User: A phenylalanine on one of the target's helices sits between a hydrophobic patch and a row of basic side chains. The target is the MPN domain of UPF0758 protein RBAM_025090 from Bacillus velezensis. How does this 65-residue minibinder meet that surface?

Target: VIRSPEDGAKYVMEDMRFLSQEHFVCLYLNTKNQVIHKRTVFIGSLNSSIVHPREVFKEAFKRSAASFICVHNHPSGDPTPSREDIEVTRRLFECGNLIGIELLDHLVIGDKKFVSLKEKGYL

Starting binder: MELPSFEEYLEDMQRLFRIVFESGNYGGLSEEDEEDFEEVVRDDLYPWAVLRYREMAEAAEEAAQ

Co-folded model of the target and the binder:
Amino acid sequence: VIRSPEDGAKYVMEDMRFLSQEHFVCLYLNTKNQVIHKRTVFIGSLNSSIVHPREVFKEAFKRSAASFICVHNHPSGDPTPSREDIEVTRRLFECGNLIGIELLDHLVIGDKKFVSLKEKGYL
Amino acid sequence: MELPSFEEYLEDMQRLFRIVFESGNYGGLSEEDEEDFEEVVRDDLYPWAVLRYREMAEAAEEAAQ
Repeated sequence: VIRSPEDGAKYVMEDMRFLSQEHFVCLYLNTKNQVIHKRTVFIGSLNSSIVHPREVFKEAFKRSAASFICVHNHPSGDPTPSREDIEVTRRLFECGNLIGIELLDHLVIGDKKFVSLKEKGYL
Repeated sequence: MELPSFEEYLEDMQRLFRIVFESGNYGGLSEEDEEDFEEVVRDDLYPWAVLRYREMAEAAEEAAQ
């Protein structure tokens, strides 16, 4: 059950903190905030033109998700969000509000550290 | 509050999803993109909309009691 940014980070930290490339992953949640599906949407340098809302929401429909969280790692170990991270987040947030499948947060995973874009005020 | 018909709801959700599908794509959709959109609507959006609408109708009935 994901009830906080720390719960989300804990869910993925050991899988993602050592990855040598950026992985952009969506965690799809039910109405009880349980993770019902995890999908890697993109591997490689993140930018807003490569993460396509169509793919994110296609999967959300397929899984009957109530909401979702996106997560990605920084191979450097530094979880400070880039401008591109923020742009992707805002685009997905706007799309989620239109469709009614809310983006709850975006977590940037570093080496045993993370940043929640929601806590930083970007959502 | 009036609950839309399922057909009205589905049309509205397709319209909203087209906006999402086109996000970041200037100049509209290619013919291939239109075929992909229709496939996603048929295979993924429609079943999702059925479940979502059922929940809405159930909630509306409870509110009317």

Advisor: Every structure and outcome here is computed rather than measured. The binder's first helix lies across target Pro53, Phe57, Leu98 and Ile99, while its second runs past Arg54, Lys58 and Lys62. Both touch that phenylalanine, Phe61. Each step is compared with the reference, the best design so far, beginning with this sequence.

User: What do Phe21→Asp and Leu45→Trp do together?

Advisor: Predicted binding is weaker. In the reference, Phe21 on the first helix rests against target Arg54 and makes a backbone hydrogen bond with it, while Leu45 on the second touches target Phe61. The variant has no reliable pose, so contacts cannot show which mutation is responsible.

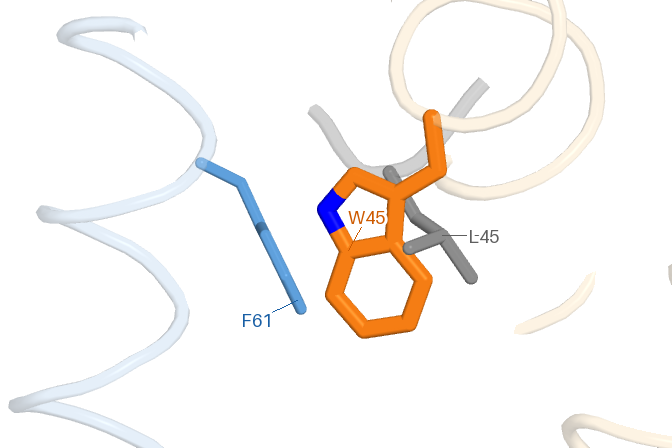
Leu45→Trp beside target Phe61, overlaid on the reference pose, with the old side chain gray, the new one orange and target residues blue. In every panel, a dashed line is a polar contact in that particular model; a bond that most other predictions lack is treated as absent in the text.

User: And Leu45→Trp with Leu51→Ser?

Advisor: This pair is also predicted to weaken binding. Trp45 still reaches target Phe61, while position 51, further along the second helix, loses a glancing contact with target Ser64. The indole may be too bulky, or serine may destabilize the helix.

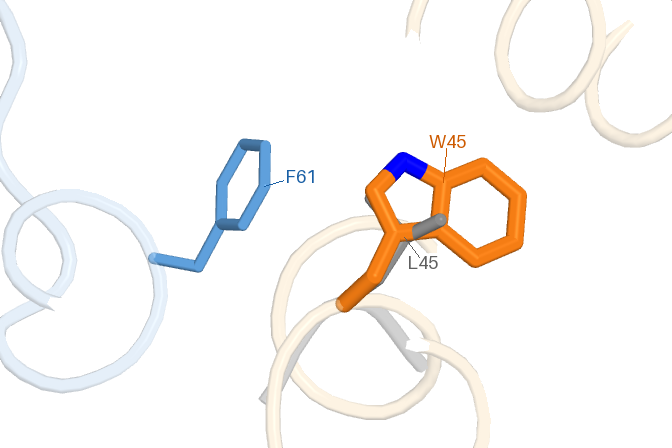
Leu45→Trp next to target Phe61.

User: What about Phe17→Trp, in the first helix?

Advisor: The variant is predicted to bind more tightly and becomes the reference. Phe17 lies against target Phe61 and Ile99, whereas Trp17 lies against Phe61 and Arg54. The broader ring plausibly suits a spot between an aromatic residue and an arginine. The gain comes even though binder Val20 loses contact with target Ile99, and binder Ser23 eases away from target Pro53.

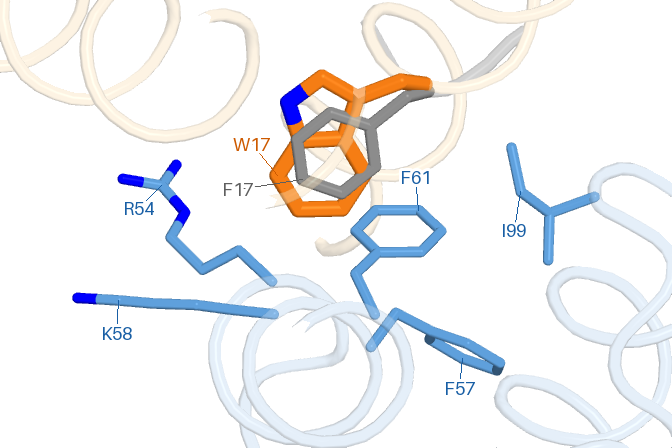
Phe17→Trp among target Arg54, Phe57, Lys58, Phe61 and Ile99.

User: How does Trp17→Phe fare with Asp33→Glu?

Advisor: Predicted binding is about the same, so the reference keeps Trp17 and Asp33. Phe17 resumes its earlier contacts, and Glu33, on the second helix, preserves aspartate's salt bridge to target Arg54. Binder Ser23 gains backbone hydrogen bonds with target His52 and Arg91, which may help offset the smaller ring.

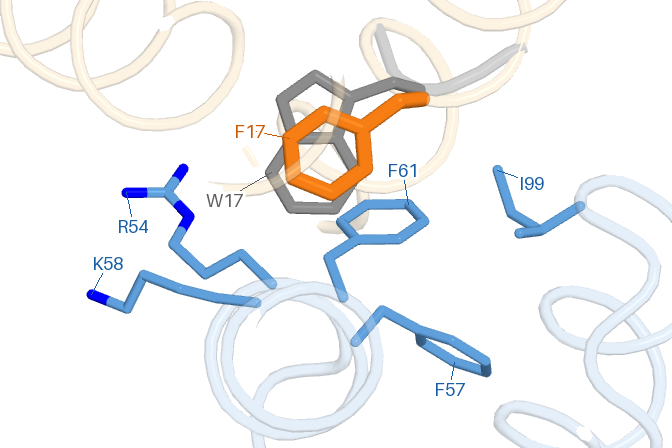
Trp17→Phe with target Arg54, Phe61 and Ile99 nearby.

User: What happens with Leu45→Ile?

Advisor: The predicted effect is negative. Isoleucine still touches target Phe61, and contacts even appear elsewhere, including binder Ile19 with target Leu98, so the contacts do not explain the loss. Branching close to the backbone may suit this helical position less well.

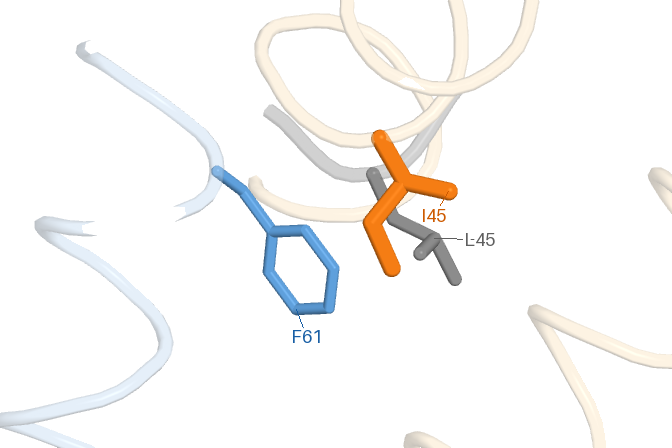
Leu45→Ile beside target Phe61.

User: And Phe21→Ile?

Advisor: It is predicted to weaken binding. Ile21 stays against target Arg54, but the backbone hydrogen bond disappears, and target Phe57 now meets binder Trp17 instead of Val20. A flat ring may hold the end of this helix against the arginine better than a branched chain does.

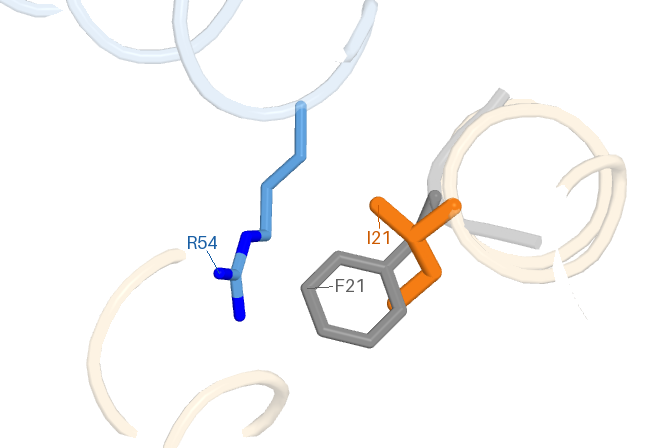
Phe21→Ile beside target Arg54.

User: What does Leu45→Asp do?

Advisor: Predicted binding is far weaker, and the binder cannot be placed with confidence. Leucine offers target Phe61 a nonpolar surface. A short, charged side chain there would probably have to shed water without gaining a polar partner.

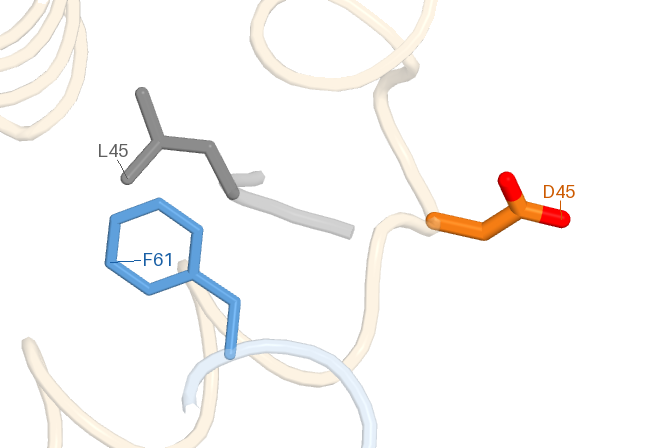
Leu45→Asp near target Phe61, overlaid on the reference pose.

User: How about Val20→Phe, in the first helix?

Advisor: This variant is predicted to bind more weakly. Valine nestles against target Pro53, Phe57 and Cys95. Phenylalanine trades Pro53 for Ile99, and its binder neighbor Phe21 loses the backbone hydrogen bond with target Arg54. The larger side chain may nudge the helix out of position.

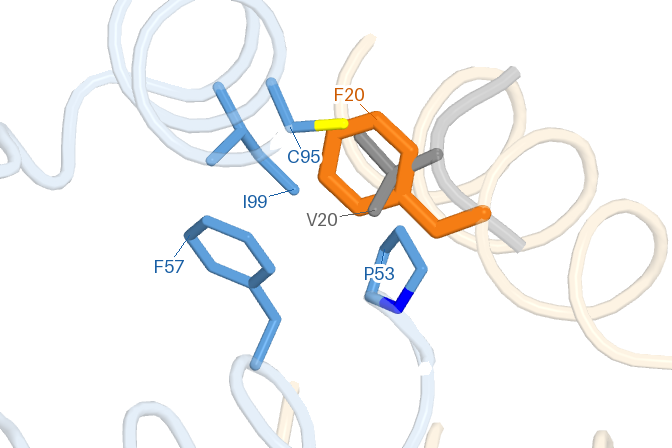
Val20→Phe among target Pro53, Phe57, Cys95 and Ile99.

User: What of Ser23→Thr and Tyr26→Ser, in the loop between the helices?

Advisor: The predicted effect is neutral, and neither is kept. Thr23 settles against target Pro53, Arg91 and Cys95, which serine only grazes, but the closer fit brings the pair no evident benefit. Position 26 has no consistent target contact with either side chain.

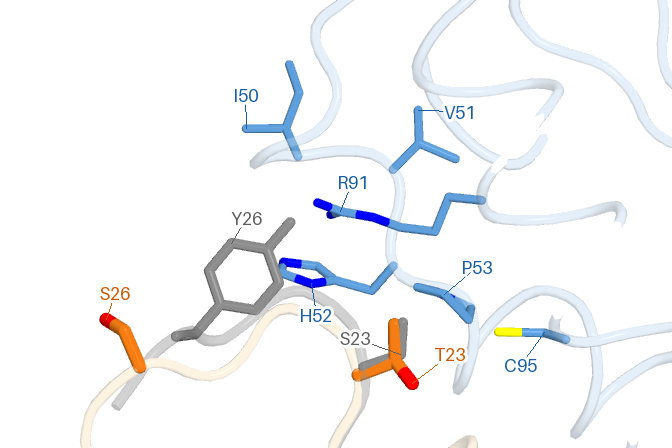
Ser23→Thr and Tyr26→Ser, with target His52, Pro53, Arg91 and Cys95.

User: And Trp17→Leu with Asp44→Tyr?

Advisor: The pair is predicted to weaken binding greatly, leaving no dependable pose. In the reference, Trp17 covers target Arg54 and Phe61, and Asp44 on the second helix touches target Lys62. Losing the indole is a plausible cause, though this step cannot separate the mutations.

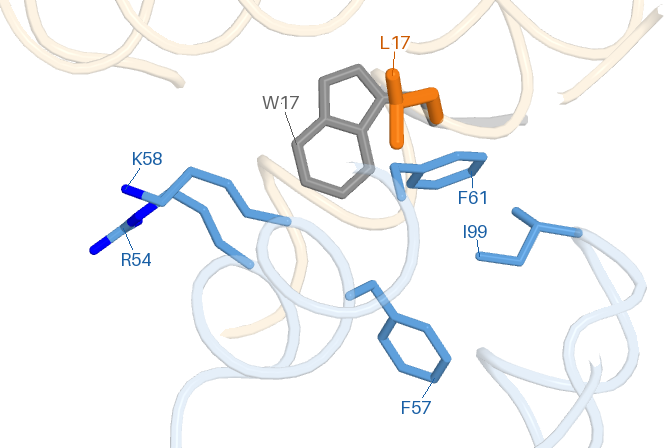
Trp17→Leu with target Arg54, Phe57, Lys58, Phe61 and Ile99.

User: What does Trp48→His do in the second helix?

Advisor: Predicted binding hardly changes, and Trp48 stays. Histidine touches target Phe61 and Ile101 just as tryptophan does, which suggests that a smaller, more polar ring is enough here.

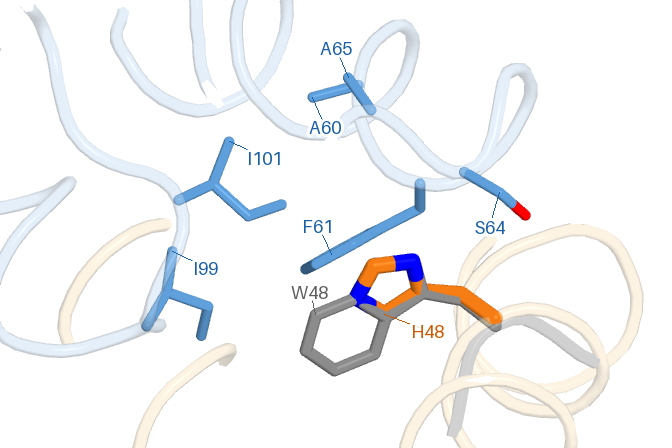
Trp48→His near target Phe61, Ser64, Ala65 and Ile101.

User: How do Asp33→Thr and Asp44→Ala fare?

Advisor: Their predicted effect is negative. Target Arg54 loses both its salt bridge to position 33 and its backbone hydrogen bond with binder Phe21. Ala44 still touches target Lys62 and adds Phe61. The lost bridge is a likely cause, but both mutations remove negative charge facing a basic surface, so either could contribute.

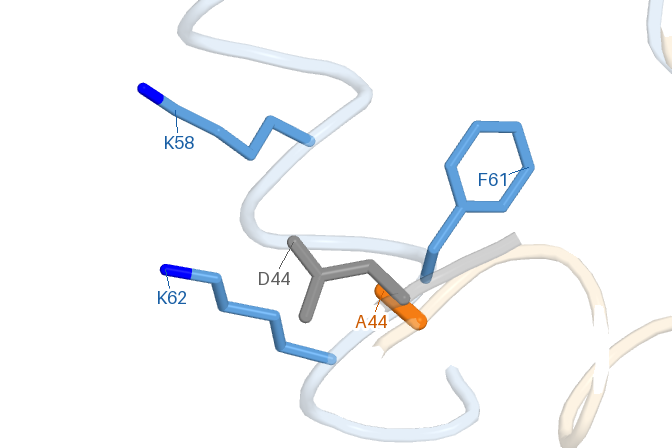
Asp44→Ala beside target Lys58, Phe61 and Lys62.

User: What about Tyr26→Ser with Leu45→Ile?

Advisor: Predicted binding is weaker. Position 26 still has no stable hold on the target, and Ile45 keeps leucine's contact with target Phe61. Since Leu45→Ile is unfavorable alone, it probably accounts for this result too.

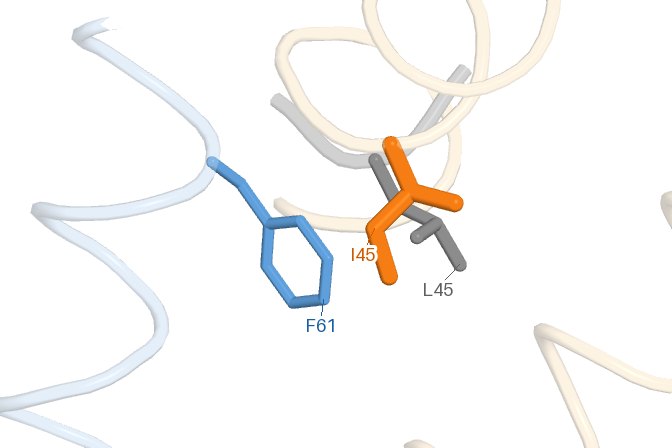
Leu45→Ile next to target Phe61.

User: And Asp33→Glu with Asp44→Tyr?

Advisor: The variant is predicted to bind about as tightly as the reference, which stays. Glu33 maintains the salt bridge to target Arg54, and Tyr44 spreads from target Lys62 onto Lys58 and Phe61. Binder Ser23 adds hydrogen bonds with target His52 and Arg91, without a net gain. Tyrosine is tolerated here, which points toward Trp17→Leu as the main problem in its earlier pairing.

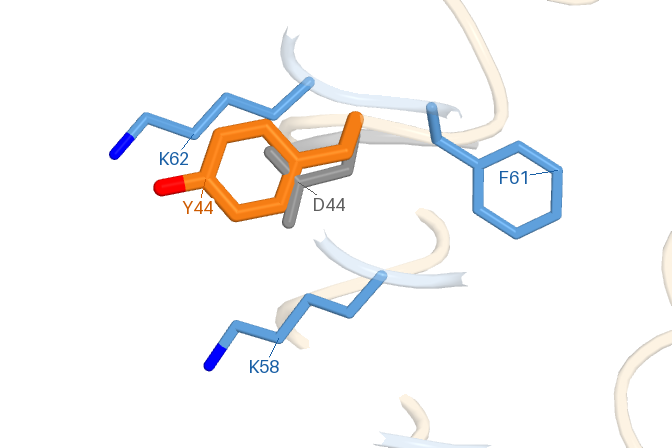
Asp44→Tyr beside target Lys58, Phe61 and Lys62.

User: What do Met13→Leu and Ser23→Leu do?

Advisor: They are predicted to strengthen binding, and both enter the reference. On the first helix, Leu13 sits against target Ile99, which methionine only brushes. In the loop, Leu23 makes fuller contact with target Pro53 than serine does. Binder Trp17 also gains target Phe57 and Ile99, while binder Val20 trades Phe57 for Ile99. The hydrophobic patch seems better covered, though neither mutation can be credited alone.

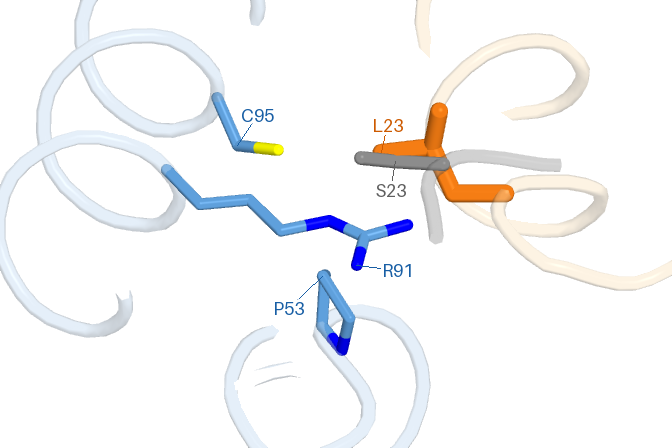
Ser23→Leu with target Pro53, Arg91 and Cys95.

User: How about Met1→Gln with Leu16→Arg?

Advisor: Predicted binding is stronger, so both are carried forward. Position 1 makes no lasting target contact before or after. Arg16, on the first helix, keeps leucine's contact with target Leu98 and adds a hydrogen bond to that residue's backbone. Arginine's nonpolar stem and hydrogen-bonding tip can do both jobs, making it the likelier contributor, although it is not tried alone.

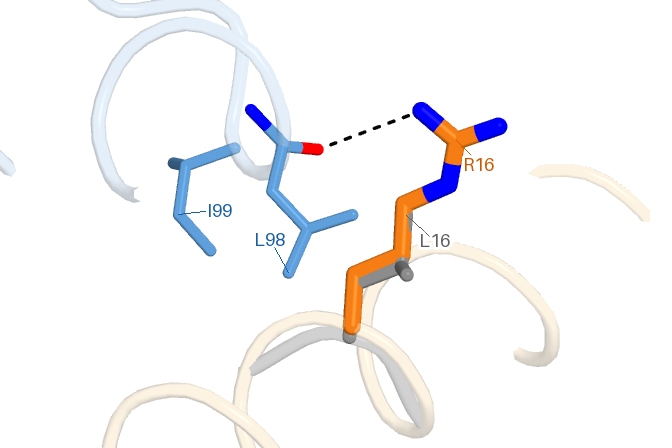
Leu16→Arg beside target Leu98 and Ile99.

User: Which design is best overall?

Advisor: The current reference, which is predicted to bind far more tightly than the start and has a confidently modelled interface. It carries Met1→Gln, Met13→Leu, Leu16→Arg, Phe17→Trp and Ser23→Leu.

Final binder: QELPSFEEYLEDLQRRWRIVFELGNYGGLSEEDEEDFEEVVRDDLYPWAVLRYREMAEAAEEAAQ

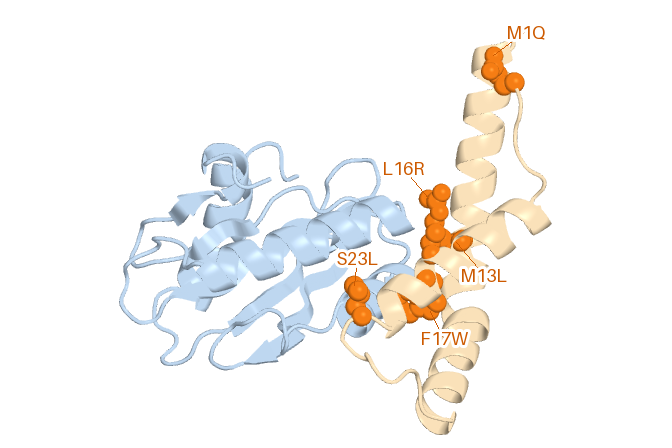
The final complex, with the target pale blue, the binder pale orange and side chains that differ from the start as orange spheres.

User: What does this target want from a binder?

Advisor: The predictions favor a close nonpolar fit around target Phe61 and the neighboring patch. On the binder, that means tryptophan at 17, spanning target Arg54, Phe57, Phe61 and Ile99, with leucine at 45 and a compact valine at 20. They also favor holding target Arg54 with phenylalanine at 21 and an acidic side chain at 33. Leucines at 13 and 23 and arginine at 16 look helpful, though their support comes from paired mutations. Positions 44 and 48 seem more permissive, accepting tyrosine and histidine respectively.

The predictions disfavor isoleucine, probably tryptophan and especially aspartate at 45, a large ring at 20, and losing the ring at 21 or, probably, at 17. Removing the acids at 33 and 44 together is also unfavorable. Extra contacts alone do not guarantee stronger predicted binding.